# Reshaping a minibinder against Peptidase M15

A tryptophan on a strand of Peptidase M15 is the landmark of the site studied here. Around it lie a hydrophobic loop, a small polar patch and several arginines. A 66-residue minibinder was modelled against this surface and changed step by step, with each design built from the running best and compared with it. All structures and binding effects described here are computed predictions, not experimental observations.

Target sequence: MRLTPHFSVEEFVASQTADRRDIDNSLTSNLLESARNTCNGLEQVRSLLGNLPILISSGYRSLELNRAVGGSKSSQHMLAQAVDFTCPGFGSVAHAIEKIMQSDIQYDQLIREFATIPGRGWVHISFTLLPPRKQVLIIDATGVRAYA

Starting binder: NDDDEKPDRVVDLAGYKVRMTKSAAKDFKALVNGEMPKPGRAEAIAKVAKYLDYEEFFIFMSLVMQ

Predicted structure:
């Protein structure tokens, strides 16, 4: 099922941990509005980054999945409000973050996660149905800090 | 260095069995036990990360950062 033109429920809920541990990571009907809002935000990101493929590593996480992967107890992934992604066709995670920061896209959180580790790193972006914080952070091995 | 070593060690990552080289397994154990000195820590993390998928890496970093 498609949530938006380029993003499906299947890719939004996909998890290797959920499959290996038989965790139900199905999107519940009460979260469909948030999931569509998040994927609409991600459509804006896709357009901003040149209409190149957005590769989702993690979207929705059920409570059980979030625990299994060691996610925060307050994770917006559990609210269907967050996506971890890369866009290799556009460039580095750092470049994508800077492009998004300079845009008018109304994200709630924008986080550069583990981008200095070779072969790793991703963008964490969230969208709410409420007024957004427009908060920009860096997470790396030393901890969490404001981007600037 | 690590490119020439065969991945013949298995480590336990929060209930997952992960195969990696002897060198990476040594670094994995030091990192998760908080025994890695700051010089070389970033390189050790990168070495271990070569053997982890996205969710395994996420779990690994949560342990290292405790």
């Amino acid at each position: 099922m498609r949530l938006t033109p380029h993003f499906s429920v299947e890719e939004f809920v996909a998890s290797q941990t959920a499959d290996r541990r038989d965790i139900d990571n199905s999107l519940t009907s009460n979260l469909l509005e948030s999931a569509r809002n998040t994927c609409n935000g991600l459509e804006q990101v896709r357009s901003l980054l040149g209409n190149l493929p957005i590769l989702i590593s993690s979207g929705y996480r059920s409570l059980e999945l979030n625990r299994a992967v060691g996610g925060s107890k307050s994770s917006q992934h559990m609210l269907a409000q967050a996506v971890d992604f890369t866009c290799p066709g556009f460039g580095s995670v750092a470049h994508a973050i800077e492009k998004i920061m300079q845009s008018d896209i109304q994200y709630d959180q924008l986080i550069r996660e583990f981008a200095t580790i070779p072969g790793r790193g991703w963008v964490h972006i969230s969208f709410t149905l409420l007024p957004p914080r427009k908060q920009v952070l860096i997470i790396d091995a030393t901890g969490v800090r404001a981007y600037a | 260095n690590d490119d020439d070593e065969k991945p013949d060690r298995v480590v336990d990552l929060a209930g997952y069995k992960v195969r990696m080289t002897k060198s990476a397994a040594k670094d994995f154990k030091a990192l998760v036990n908080g025994e890695m000195p700051k010089p070389g820590r970033a390189e050790a993390i990168a070495k271990v990360a070569k053997y982890l998928d996205y969710e395994e890496f996420f779990i690994f970093m949560s342990l290292v950062m405790q």

The binder's third helix made most of the starting contacts, including those with the target's tryptophan, W122. Its second helix and the following loop lay against the target's I117, P118 and R120, while its second strand reached the target's T17 and R21. Every change below was made in the binder.

## Design 1: F57W

F57, in the binder's third helix, nestled among the target's F114, I117, R120 and W122. With tryptophan there, the design ranked far worse and was dropped. The model could no longer place the binder reliably, perhaps because the double ring was too bulky for this pocket.

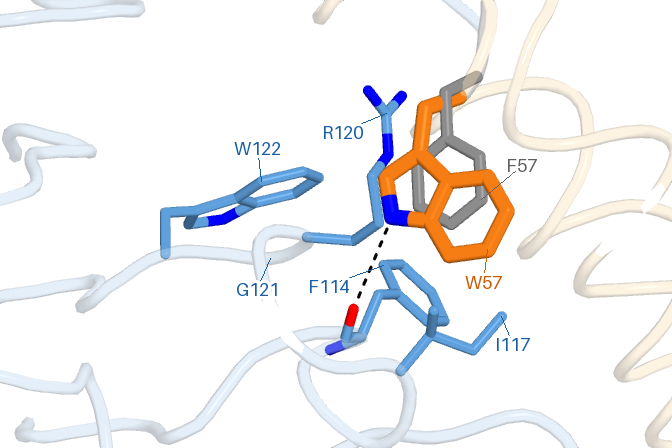
F57W beside the target's F114, I117, R120 and W122, with the old side chain in gray, the new one in orange and target residues in blue. Throughout, dashed lines are the polar contacts of just the one model drawn; some don't hold up in repeat predictions, and the text doesn't count them.

## Design 2: Y16M

Y16, on the binder's second strand, leaned against the target's T17 and R21 and hydrogen-bonded to both. Methionine was predicted to be harmless but no help, so the starting design remained the running best. M16 only grazed the target's T17 and R20, suggesting that the tyrosine's contacts had been worth little.

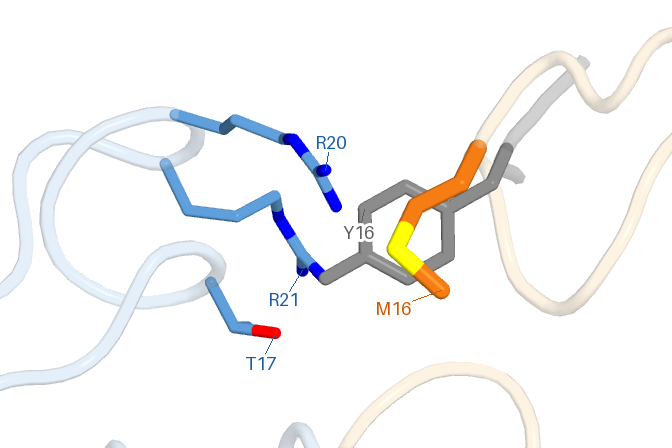
Y16M near the target's T17, R20 and R21.

## Design 3: A46L, E55G and F57H

A46, in the second helix, touched the target's P118, and F57 filled its pocket. E55, in the third helix, hydrogen-bonded to the target's S15 and T17 and to the backbone of Q16 and T17. The combination was computed to be highly unfavorable and was discarded.

No dependable binding arrangement emerged. Glycine removes the glutamate's hydrogen bonds and tends to loosen a helix, while histidine puts polarity into a greasy pocket, but no single change can be blamed.

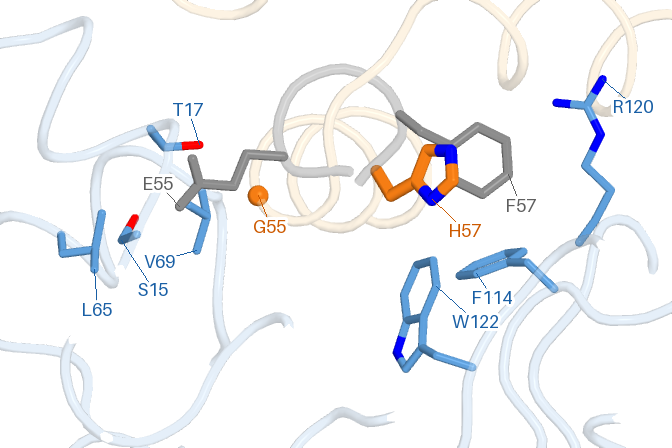
E55G and F57H with the target's S15, T17, V69, F114, R120 and W122.

## Design 4: Y54H

Y54, at the start of the third helix, rested against the target's S57, S58, D84 and W122 and hydrogen-bonded to D84. The modelled interface improved with histidine, and this design became the running best.

H54 hydrogen-bonded to both S57 and D84 on the target while staying against W122. A compact ring with two polar nitrogens probably suits this patch better than tyrosine does. Elsewhere, the binder's A49 gained a backbone hydrogen bond to the target's R120 and its D53 met the target's Q16, while its A14 lost a backbone bond to the target's R21.

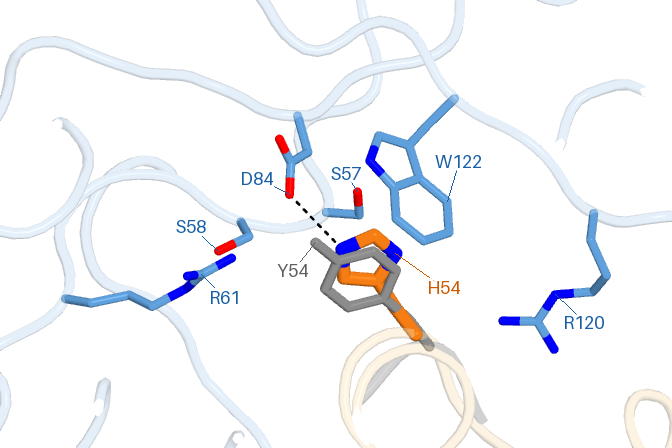
Y54H among the target's S57, S58, D84 and W122.

## Design 5: H54Q

The binder's H54 linked the target's S57 and D84. Glutamine in its place ranked worse, so histidine stayed. Q54 still touched the target's S57 and W122 but formed neither hydrogen bond. Polarity alone seems insufficient here, and the rigid ring may hold its polar atoms where they are needed.

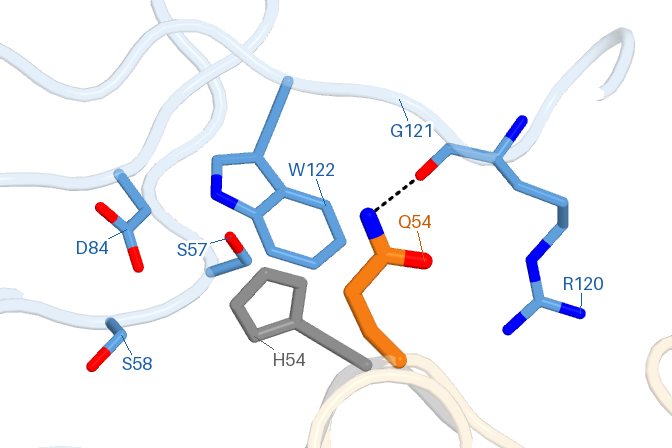
H54Q beside the target's S57, D84 and W122.

## Design 6: L52A

L52, in the loop before the third helix, contacted the target only through a backbone hydrogen bond to R120. Alanine was predicted to be harmful and was not kept. The bond survived, although the binder's D53 lost touch with the target's Q16. The contacts explain little, but the larger side chain may help shape the binder's loop.

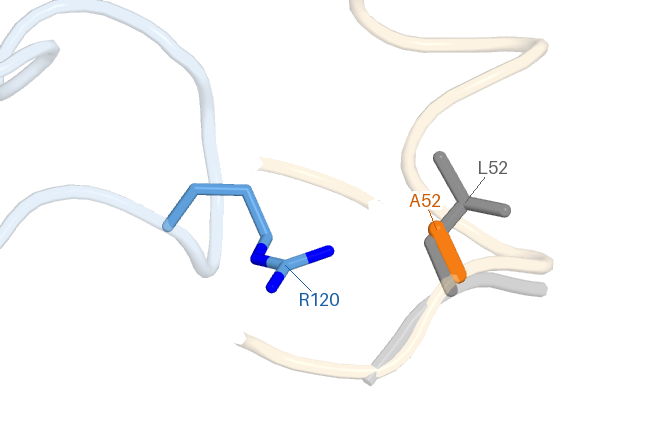
L52A near the target's R120.

## Design 7: Y16D

In the running best, the binder's Y16 lay against the target's R21 and hydrogen-bonded to it. Aspartate was computed to be favorable and was carried forward alongside H54.

D16 formed salt bridges with the target's R20 and R21, and the binder's A14 regained its backbone bond to R21. A negative charge complements this arginine pair, which would explain why aspartate helped where neutral methionine had not.

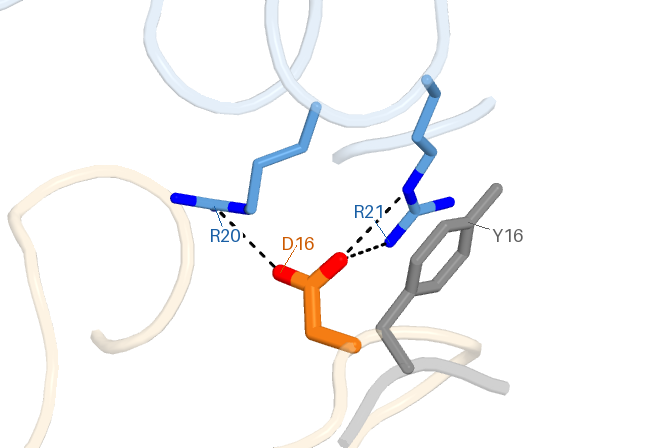
Y16D facing the target's R20 and R21.

## Design 8: E56Q, F58M and I59M

All three positions lie in the third helix. E56 formed a salt bridge with the target's R20, F58 lay against the target's V69, G71 and W122, and I59 touched V69. Together the changes improved the modelled interface, giving a new running best.

Q56 stayed against the target's R20 without the salt bridge. M58 settled against the target's R61 and W122, and M59 kept the contact with V69 while adding a hydrogen bond between the two backbones. Flexible methionines may let the helix seat more comfortably, though the credit belongs to the set.

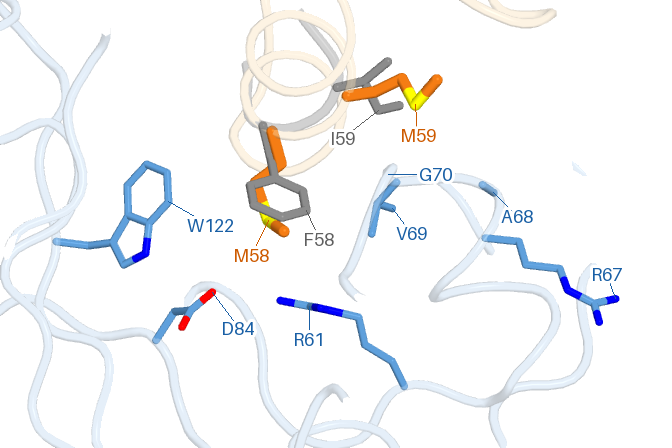
F58M and I59M with the target's R61, V69 and W122.

## Design 9: L52A, M59A and M61K

L52 made its backbone bond to the target's R120, M59 met the target's V69, and M61, farther along the third helix, touched the target's F114 and A141. This design ranked worse and was set aside.

Both alanines preserved their backbone bonds. K61 gained a salt bridge with the target's E113 but left A141, and the binder's F57 lost contact with the target's I117. Since L52A had been unfavorable by itself, the lysine cannot be judged separately.

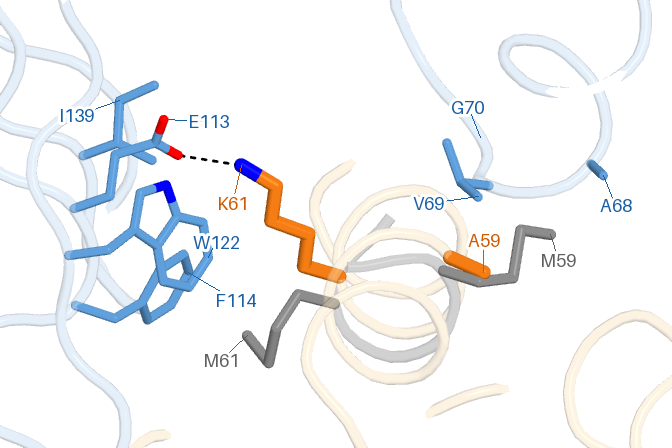
M59A and M61K near the target's V69, E113 and F114.

## Design 10: D16E, A49W and D53Q

D16 paired with the target's R20 and R21, and A49, in the second helix, touched the target's R120. The loop residue D53 lay against the target's Q16, with a salt bridge to R20 and a backbone bond to R120. The ranking hardly moved, and the changes were not adopted.

E16 kept the salt bridges, W49 spread over the target's F114, R120, G121 and W122, and Q53 hydrogen-bonded to the target's Q16 and R20. However, position 53 gave up its salt bridge, and binder positions 52 and 53 both lost their backbone bonds to R120. Gains and losses may have cancelled.

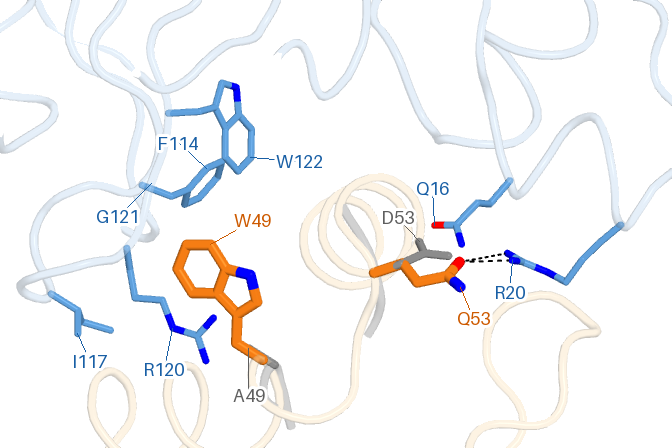
A49W and D53Q with the target's Q16, R20, F114, R120 and W122.

## Design 11: L52T

The binder's L52 still reached the target's R120 through its backbone alone. Threonine was predicted to be neutral, so leucine remained. T52 preserved that bond, as alanine had. A branched side chain may support the loop in a way that a lone methyl group cannot.

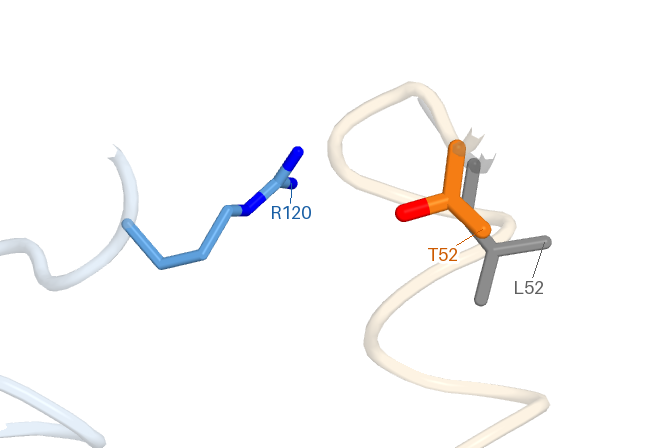
L52T next to the target's R120.

## Design 12: F57M

The binder's F57 sat among the target's F114, I117, R120 and W122. Methionine ranked about level with it, leaving the running best unchanged. M57 lost F114 but kept the other neighbors. The pocket appears to accept a medium-sized hydrophobic side chain even without a ring.

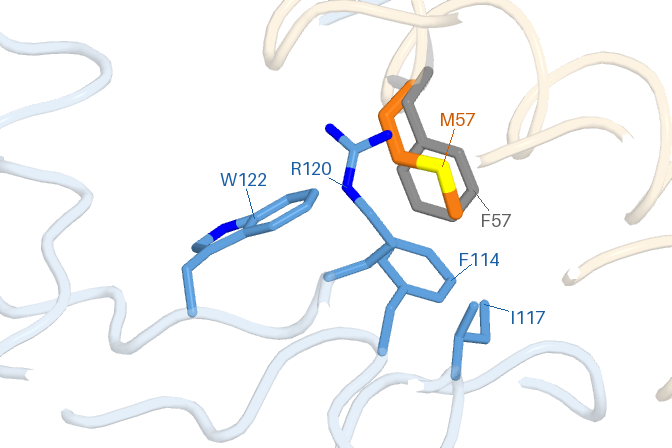
F57M among the target's F114, I117, R120 and W122.

## Design 13: F57D

The same pocket-filling phenylalanine was next replaced by aspartate. The modelled interface deteriorated, and F57 was retained. D57 formed a salt bridge with the target's R120 but abandoned the hydrophobic contacts, and the binder's L52 and D53 lost their backbone bonds to that arginine. The charge pair apparently could not make up for these losses.

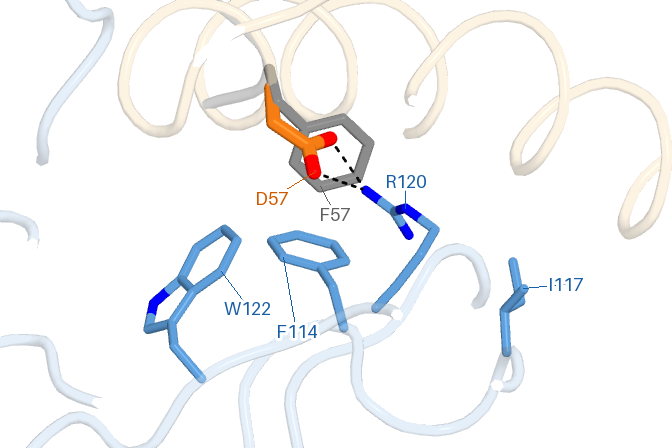
F57D with the target's F114, I117, R120 and W122.

## Design 14: R41Q

R41, in the second helix, only brushed the target's A141. Glutamine made no appreciable difference to the prediction and was not carried forward. Q41 had no consistent partner on the target, as might be expected at the rim of an interface.

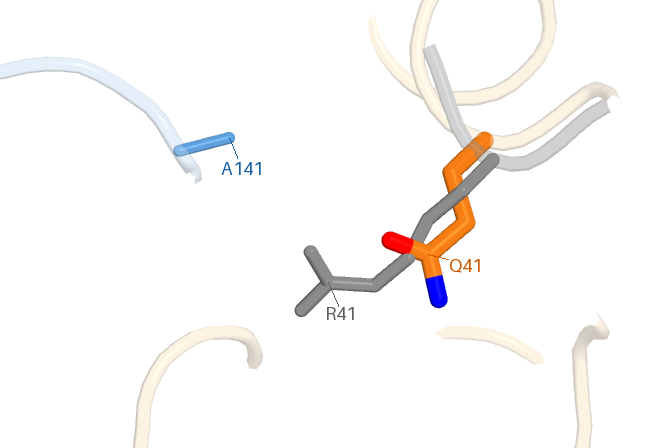
R41Q near the target's A141.

## Design 15: S62T

S62, in the third helix, rested against the target's G70. The change to threonine was predicted to be harmless without bringing a gain, so serine stayed. T62 hydrogen-bonded to the backbone of that glycine. Such a bond may add little if it merely replaces one with water.

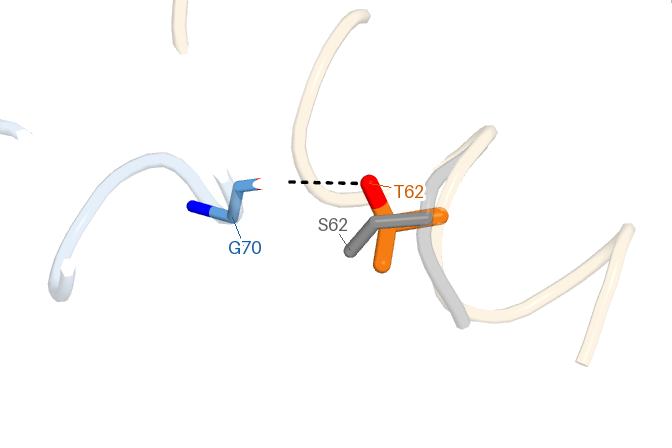
S62T beside the target's G70.

## Design 16: D16L, M58R and M59A

D16 paired with the target's R20 and R21, M58 lay against the target's R61 and W122, and M59 met the target's V69. The trio was computed to be unfavorable and went no further.

L16 touched the target's R21 but could form no salt bridges, while A59 kept the contacts with V69. R58 paired with the target's D84 and E113, yet left W122 and came close to the positive R61. Lost attraction and new repulsion could both have contributed.

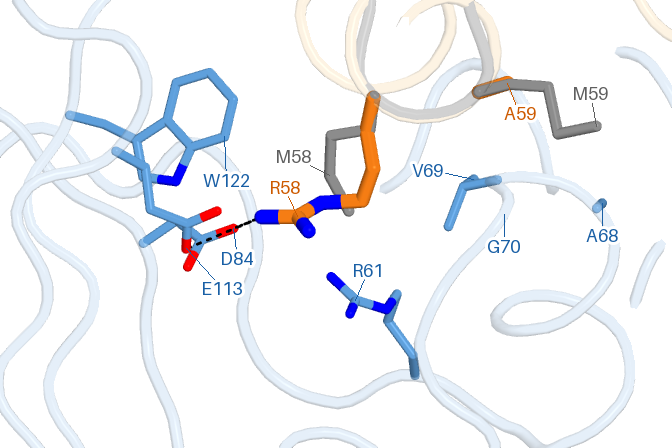
M58R and M59A with the target's R61, V69, D84, E113 and W122.

## Design 17: R41K, E55R and S62Q

R41 skimmed the target's A141 and S62 touched the target's G70, while E55 held its hydrogen bonds to the target's S15, Q16 and T17. The design ranked far worse and was discarded.

Its placement on the target was too uncertain to yield contacts. E55R is the natural suspect, since arginine cannot accept hydrogen bonds as glutamate does, and the other two positions had tolerated different changes. It was not tested alone, however.

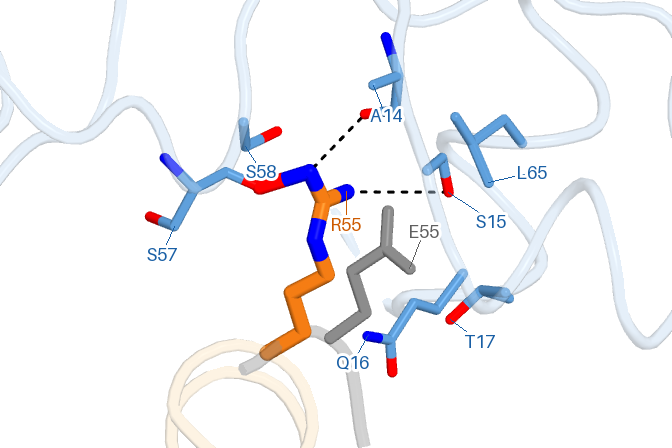
E55R near the target's S15, Q16 and T17.

## Design 18: M65Y

M65, near the end of the third helix, lay across the target's F114, A141 and G143. Tyrosine was predicted to be harmful, and methionine was kept. Y65 touched only A141, suggesting that a rigid ring follows this surface less well than a flexible chain.

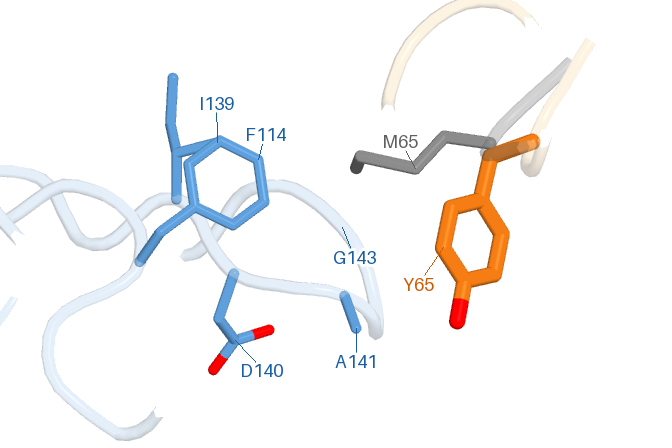
M65Y beside the target's F114, A141 and G143.

## The best design

The overall best was design 8, carrying Y16D, Y54H, E56Q, F58M and I59M. It ranked far better than the starting binder, and its interface was predicted with confidence.

Final binder: NDDDEKPDRVVDLAGDKVRMTKSAAKDFKALVNGEMPKPGRAEAIAKVAKYLDHEQFMMFMSLVMQ

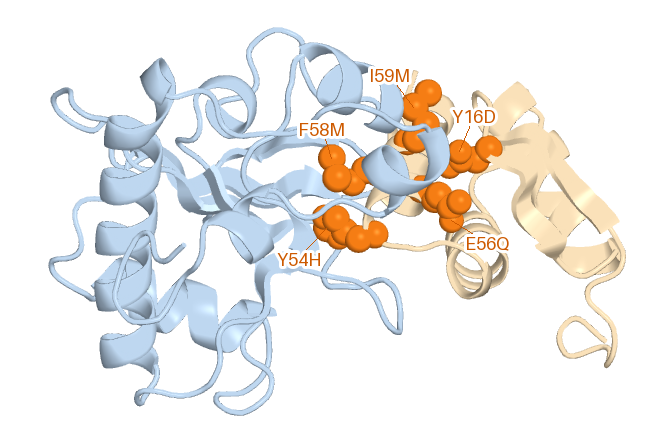
The final complex, with the target in pale blue, the binder in pale orange and the side chains that differ from the start as orange spheres.

## What the predictions favor

The binder's third helix carries the modelled interface. At position 54, the predictions favor histidine, linking the target's S57 and D84, over tyrosine or glutamine. At 57, they favor a medium-sized hydrophobic residue, phenylalanine or methionine, against the target's I117, R120 and W122. Tryptophan and aspartate are best avoided there.

Glutamate at binder position 55 looks worth preserving for its bonds to the target's S15, Q16 and T17. Both designs lacking it fared very poorly, though each carried other changes. Q56, M58 and M59 were favored as a group, and methionine was preferred to tyrosine at 65.

Outside that helix, the predictions favor an acidic residue at binder position 16, facing the target's R20 and R21, and leucine or threonine rather than alanine at 52. Positions 41 and 62 tolerated the mild changes tried singly. New salt bridges are no guarantee of a predicted gain: designs that formed them while giving up hydrophobic contacts around the target's W122 and F114 ranked worse.